# Nanobody mutations against a Parcubacteria hydrogenase maturation protease

The nanobody covered a surface of the Parcubacteria group hydrogenase maturation protease formed mainly by a short strand, its flanking loops and a helix near the C-terminus. A structure prediction model supplied the structures and judged every effect, and nothing was measured in a laboratory.

Target sequence: MDILVFGNTVYEPDSLPLKVLPDLRRQLPGNRFLTLDPNEEWDISGDLIVIDTVINLSEPTIFKSLNAFQTSPRCSTHDFDALAQLRLLDKLGRIGRVTVIGLPPQMSEAAASDFIATVLAEL

Starting nanobody: QVQLQESGGGLVQPGGSLRLSCAASGSIPYIYRMGWYRQAPGKQREQVATITGTGRTNYADSVKGRFTISRDNAKNTVYLQMNSLKPEDTAVYYCNAKSYRYDVPPTSSWGQGTQVTVSS

The predicted pose of the binder on its target:
């Protein structure tokens, strides 16, 4: 299962998922963690996990579908281009179930890493 | 929802040891963090130790080197080994669990508490 890590190191509010990625790769070496450019074609298929910063969250939240993530009240993200790419792939039948791990922007790196690792062990 | 039952409290002399236990039941597979908190009379409840689903631990400075938190996943139980106990460790000790669910924020569950008294 591919794990998409959204974010931008230049735009600080979106940087938390990318900051924890080295620790996640170290803890979970059997997982395929991807940082894809939304302006390029993505070669991905099947069920996906997405890790993303969600501006209106006060606590980390797991969404069990892309639709649940996009229609949830209070969910706001700056990853619009990446989401648009996922919706296109979904319409084309290229991807299956999308689980979104939403992180509040002020969550510490250690807490975020531990939460993600715990959740991934249960999926 | 998660239900928590603490045990192992009691009266002990300074320098002694106790082992607290917290058994979790209910929606156990969704617990991502468990911990111990304490509240002495007239004081605010404070964090003592936490353990995550990956086994990472965190301790209050006042207990580092004396207390050890551990988890037995097979029994859905978390432990607090308390060594070198001091009178200032006297408090009600509470177990806490943080659980995630899909599409909603995580919830926190608390036990009823167990009294620890360190006195000559």
């Amino acid at each position: 299962m591919d794990i998409l890590v959204f974010g931008n190191t230049v735009y600080e509010p979106d940087s938390l998922p990318l900051k924890v990625l080295p620790d996640l790769r170290r803890q979970l070496p059997g997982n395929r963690f991807l940082t894809l450019d939304p302006n390029e074609e993505w070669d991905i298929s099947g069920d996906l996990i997405v890790i993303d910063t969600v501006i209106n969250l006060s606590e980390p939240t797991i969404f069990k579908s892309l639709n649940a993530f996009q229609t949830s009240p209070r969910c706001s993200t700056h990853d619009f281009d990446a989401l648009a790419q996922l919706r296109l792939l979904d319409k084309l039948g290229r991807i299956g179930r999308v689980t979104v791990i939403g992180l509040p922007p002020q969550m510490s790196e250690a807490a975020a890493s531990d939460f993600i690792a715990t959740v991934l062990a249960e999926l | 929802q998660v239900q928590l039952q603490e045990s192992g409290g009691g009266l002990v002399q300074p320098g002694g040891s106790l082992r607290l236990s917290c058994a979790a039941s209910g929606s156990i597979p969704y617990i991502y963090r468990m911990g111990w908190y304490r509240q002495a009379p007239g004081k605010q409840r404070e964090q003592v130790a936490t353990i995550t689903g990956t086994g990472r631990t965190n301790y209050a400075d006042s207990v580092k080197g004396r207390f050890t938190i551990s988890r037995d996943n097979a029994k859905n139980t978390v432990y607090l080994q308390m060594n070198s106990l001091k009178p200032e460790d006297t408090a009600v000790y509470y177990c806490n669990a943080k659980s995630y669910r899909y599409d909603v924020p995580p919830t926190s569950s608390w036990g009823q508490g167990t009294q620890v008294t360190v006195s000559s």

Numbering is sequential along each chain and follows no antibody scheme. Residues of the protease are marked as the target's, and all others belong to the nanobody. At the start, CDR1 and CDR2 lay against the target helix around D114, F115 and T118, while CDR3 ran along the target from E59 to K64.

## Design 1: Y32K, Y100P and D103N

In the starting nanobody, Y32 rested on target F115 and T118, and Y100 on target I62, F115 and V119. D103 paired its backbone with target I62 and hydrogen-bonded to the backbone of target K64. With lysine, proline and asparagine in their places, the design was predicted to bind far worse. It could not be placed reliably on the target. Losing aromatic cover over hydrophobic residues was a plausible cause, though no mutation was isolated.

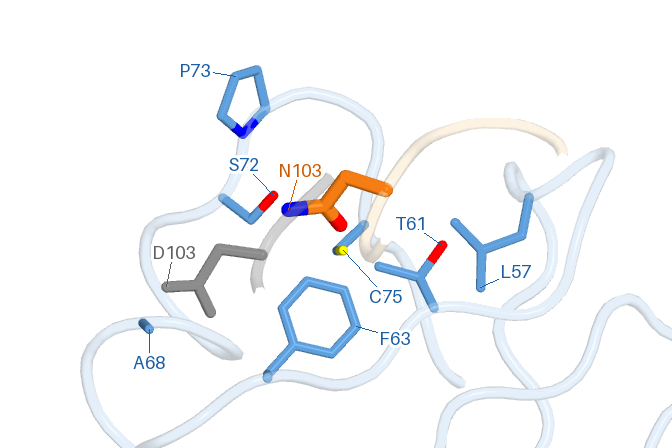
D103N laid onto the earlier pose, with target T61, F63 and A68; close-ups show the old side chain in gray, the new in orange and target residues in blue. Only one of the repeated predictions is pictured each time, with dashes for its possible hydrogen bonds; some don't hold up in repeat predictions, and the text doesn't count them.

## Design 2: P29V and Y32V

Valine replaced both P29, which grazed target E122, and Y32, which lay on target F115 and T118. This design ranked lower than the start. V32 kept the same partners, but V29 made no lasting contact, Y100 shifted from target V119 to P60, and P106 lost target P60. The CDR1 mutations may therefore have disturbed how CDR3 sat.

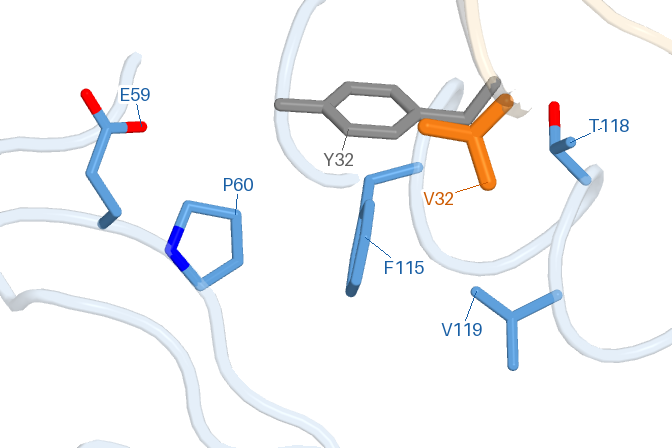
Y32V with target P60, F115, T118 and V119.

## Design 3: I31G and D103S

I31, at the fringe of target T118, became glycine, and D103, bonded to the backbone of target I62 and K64, became serine. The pair was expected to reduce affinity sharply. No dependable binding arrangement emerged. Glycine may have loosened CDR1, or the short, neutral serine may have been a poor substitute for the acid.

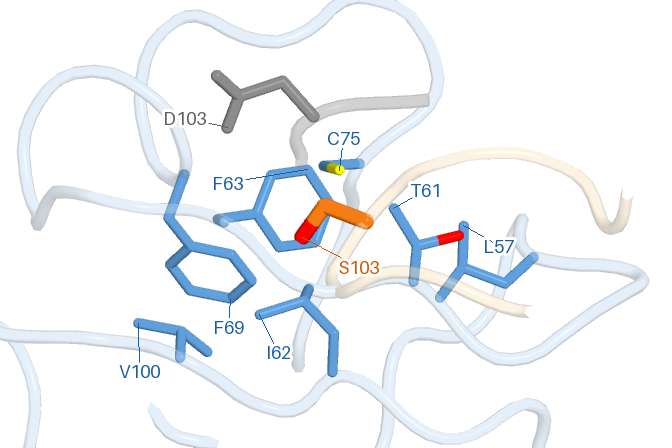
D103S laid onto the earlier pose, with target T61, I62 and F63.

## Design 4: I31L and D103K

Leucine took over from I31 beside target T118, and lysine from D103 beside target I62 and K64. Predicted binding was far worse than for the start, and the nanobody's position was uncertain. Since leucine was the milder change, a positive charge near target K64 was the likelier problem.

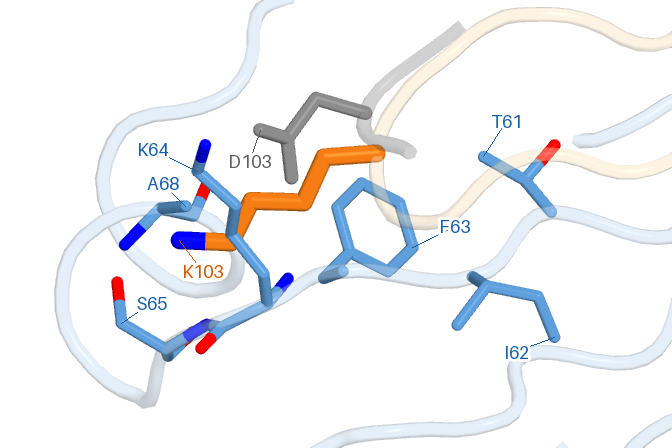
D103K laid onto the earlier pose, with target I62, F63 and K64.

## Design 5: Y32D, T52N and T54G

These mutations all faced the helix, where Y32 touched target F115 and T118, T52 touched target D114, and T54 touched target A117. The design ranked far below the start and yielded no trustworthy contacts. Aspartate at 32 would have brought a negative charge near hydrophobic target F115 and acidic D114, while glycine at 54 removed a packing side chain. Either could have contributed.

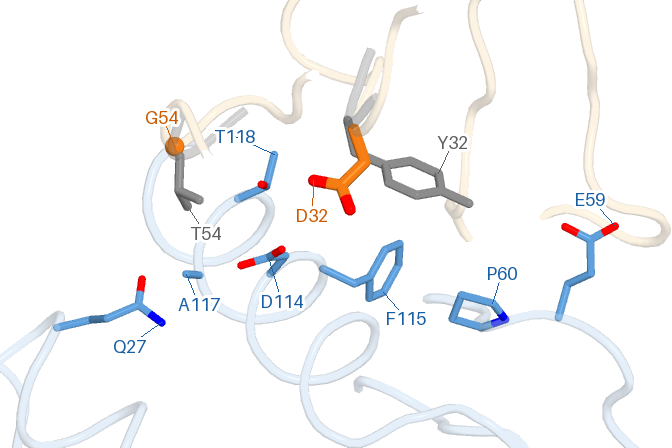
Y32D and T54G laid onto the earlier pose, with target D114, F115, A117 and T118.

## Design 6: Y100I and Y102R

In CDR3, Y100 bridged target I62, F115 and V119, and Y102 lay against target I62 and K64. Changing them to isoleucine and arginine was expected to reduce affinity greatly. The model found no convincing complex. Isoleucine may have been too short to span strand and helix, and arginine may have been repelled by target K64.

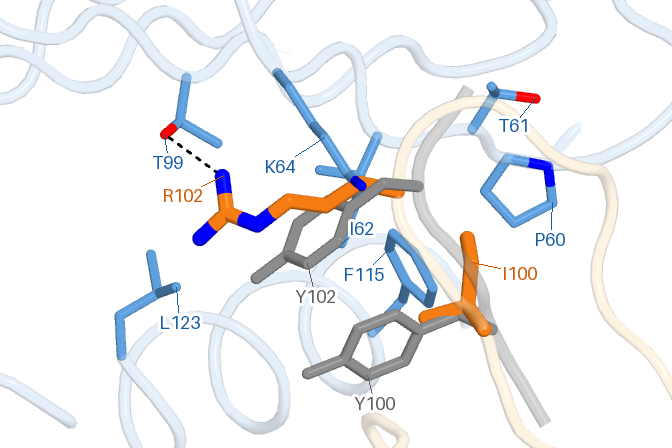
Y100I and Y102R with target I62, K64 and F115.

## Design 7: D103S and P105S

Serine replaced D103, which bonded to target I62 and K64, and P105, which only brushed target T61. The result ranked far lower than the start, with no settled placement. D103S had now appeared in two poor designs, but removing the proline could also have cost CDR3 some rigidity.

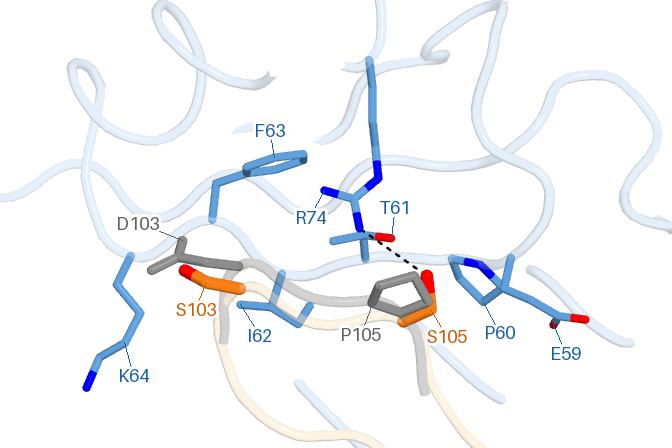
D103S and P105S with target T61, I62 and K64.

## Design 8: Y102F and P105T

Y102F removed the hydroxyl from the ring lying on target I62 and K64, and P105T replaced the proline skimming target T61. This nanobody was predicted to bind far worse than the start. Its placement was too doubtful for contacts to explain why. A structural role for P105 would fit both this design and design 7, although the hydroxyl might also have mattered.

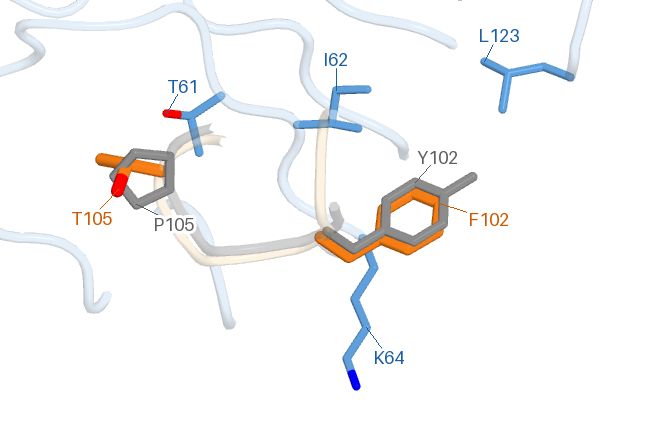
Y102F and P105T with target T61, I62 and K64.

## Design 9: Y30K, T52A and D103E

Y30, which had no stable partner, became lysine. T52, against target D114, became alanine, and D103, on target I62 and K64, lengthened to glutamate. The design ranked higher than the start and became the best design so far, carrying all three mutations forward.

K30 formed a salt bridge with target E122, and A52 still touched target D114. E103 kept the aspartate's hydrogen bonds and added packing against target F63 and K64. Elsewhere, Y32 reached target M107, and R33 met target A111 and formed a salt bridge with target D114, while K98 lost its bridge to target E59. Charge pairing along the helix and glutamate's longer reach probably helped, in shares that could not be separated.

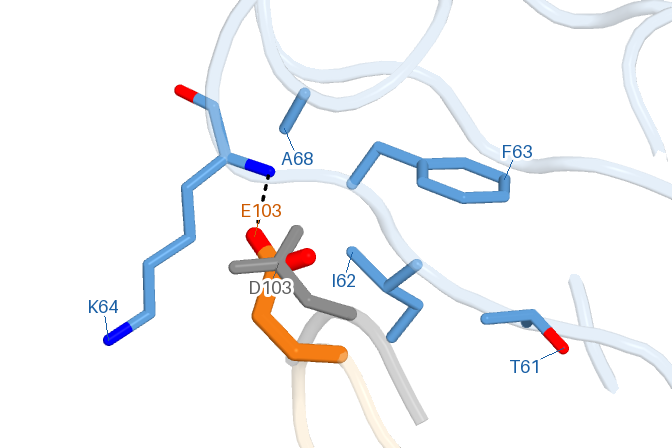
D103E with target I62, F63 and K64.

## Design 10: A52F and R56Y

Aromatic rings replaced two CDR2 residues: A52, against target D114, and R56, which by now touched target Q27 and formed a salt bridge with target D23. The change was expected to enhance affinity over design 9, making this the best design so far.

F52 lay on target A111 and D114, and Y56 on target A110, A111 and D114. G53, T54 and Y56 made backbone hydrogen bonds to target D114. Y32 traded target M107 and T118 for P60, and R33 lost target A111. A closer fit of CDR2 to the helix may have outweighed those losses.

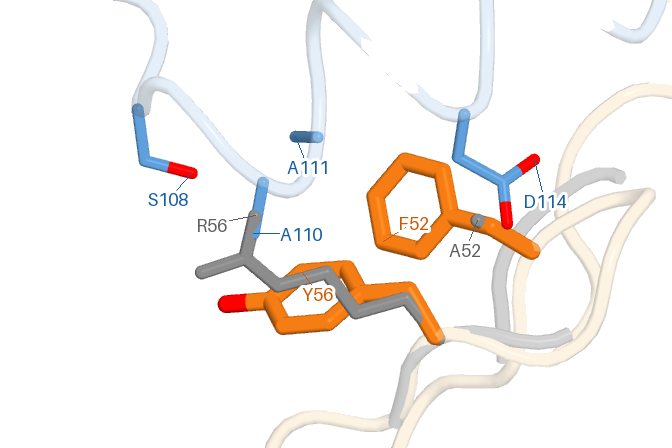
A52F and R56Y with target A110, A111 and D114, the old binder laid onto the new pose.

## Design 11: F52A and P106A

F52, on target A111 and D114, returned to alanine, and P106, on target E59 and P60, also became alanine. This design was predicted to bind better than design 10 and succeeded it as the best design so far.

A106 stayed against target P60 and gained a backbone-to-backbone hydrogen bond with it. Alanine has the amide hydrogen that proline lacks, which plausibly extended CDR3's pairing with the target. A52 retained target D114, and Y32 left target P60 for M107, D114 and T118, while G53 and T54 lost their bonds to target D114. The ring at 52 appeared dispensable, at least alongside A106.

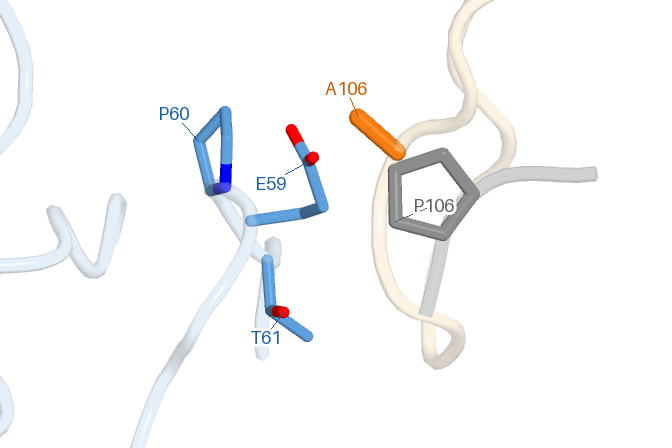
P106A with target E59, P60 and T61.

## Design 12: G53Y and E103L

G53, whose backbone hydrogen-bonded to target T118, became tyrosine. E103, which engaged target I62, F63 and K64, became leucine. The design fell far below design 11 in rank. Y53 touched target T118 without the hydrogen bond, and L103 kept target I62 and F63 but lost K64 entirely. Leucine's side chain cannot hydrogen-bond, and the loss of polar contacts at either site may have been responsible.

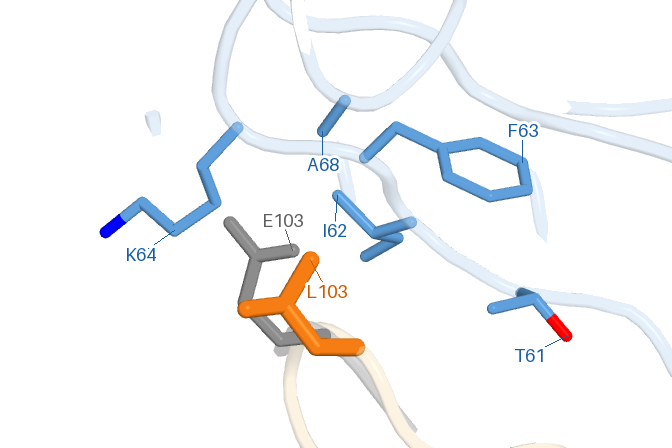
E103L with target I62, F63 and K64.

## Design 13: T54D and E103N

Aspartate replaced T54, which sat on target A117, and asparagine replaced E103 along target I62, F63 and K64. A large drop in affinity from design 11 was predicted. N103 kept the hydrogen bonds but lost target F63, D54 only skimmed target A117 and T118, and Y32 lost target D114. Shortening and neutralizing residue 103 may have hurt, as may adding an acid beside an already acidic helix.

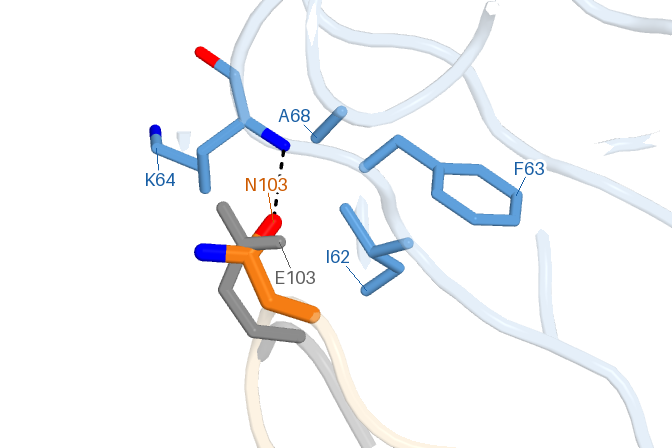
E103N with target I62, F63 and K64.

## Design 14: A52L and Y102V

A52, beside target D114, grew to leucine, while Y102, over target I62 and K64, shrank to valine. The nanobody was predicted to bind far worse than design 11 and could not be positioned with confidence. Because position 52 had earlier accepted phenylalanine, loss of the ring at 102 was the more likely cause.

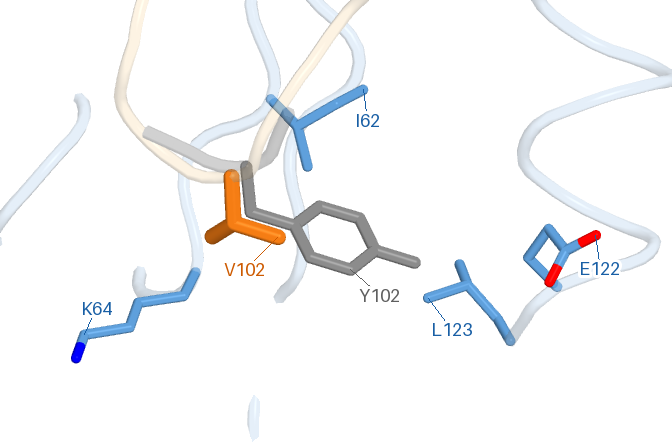
Y102V with target I62, K64 and L123.

## Design 15: G53A and Y56R

G53, hydrogen-bonded to target T118, gained a methyl group, and Y56, which in design 11 rested on target Q27, reverted to arginine. The ranking was essentially unchanged, so design 11 remained the best design so far. A53 touched target T118 in place of the bond, and R56 kept target Q27 while regaining the salt bridge to target D23. The mutations may each have been neutral, or they may have offset one another.

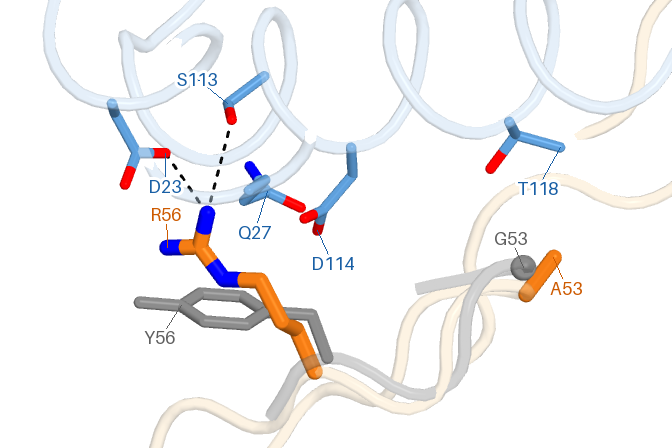
G53A and Y56R with target D23, Q27 and T118.

## Design 16: Y32F and Y100Q

Y32, spread across target M107, D114, F115 and T118, became phenylalanine. Y100, on target I62, F115 and V119, became glutamine. Together they were expected to reduce affinity severely relative to design 11, and no reliable complex was obtained. Phenylalanine preserved a ring at 32, so suspicion fell mainly on the polar glutamine facing a hydrophobic patch.

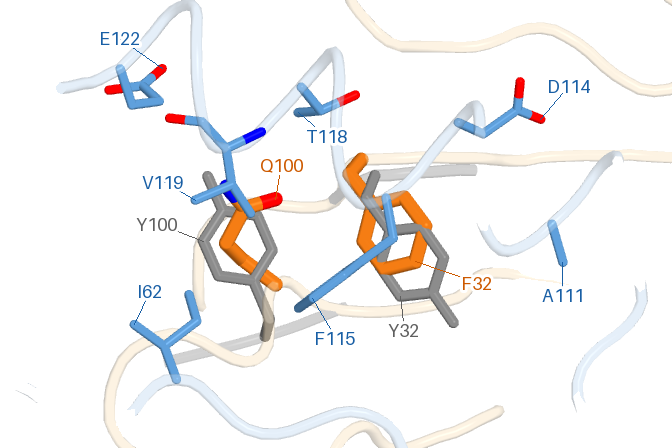
Y32F and Y100Q laid onto the earlier pose, with target I62, F115, T118 and V119.

## The final design: Y30K, T52A, R56Y, D103E and P106A

Design 11 was the best overall. It ranked far higher than the start, and its interface was predicted with confidence.

Final nanobody: QVQLQESGGGLVQPGGSLRLSCAASGSIPKIYRMGWYRQAPGKQREQVATIAGTGYTNYADSVKGRFTISRDNAKNTVYLQMNSLKPEDTAVYYCNAKSYRYEVPATSSWGQGTQVTVSS

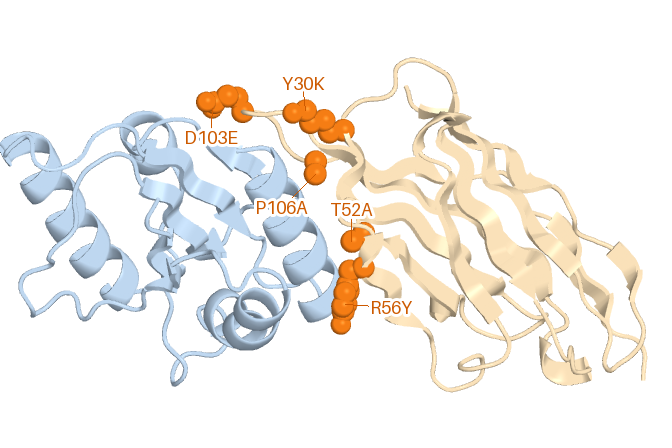
The whole final complex, with the target in pale blue, the nanobody in pale orange and side chains that differ from the start as orange spheres.

## What this target wants from a binder

The predictions favored tyrosines at the core: Y32 on the target helix around F115, Y100 across target I62, F115 and V119, and Y102 on target I62 and K64. Every design that changed one ranked lower, though mutations always came in groups, so each preference remains an inference.

Along the strand, the predictions favored backbone pairing with target I62 and P60, with alanine at 106 and, at 103, an acid long enough to reach target F63. Along the helix, they favored positive side chains, K30 and R33, opposite target E122 and D114. CDR2 was more permissive: alanine sufficed at 52, and both tyrosine and arginine at 56 appeared in highly ranked designs.

The predictions argued against removing the core rings or putting a neutral or positive residue at 103. More tentatively, they also disfavored bulk at 53 and replacing I31, T54 or P105.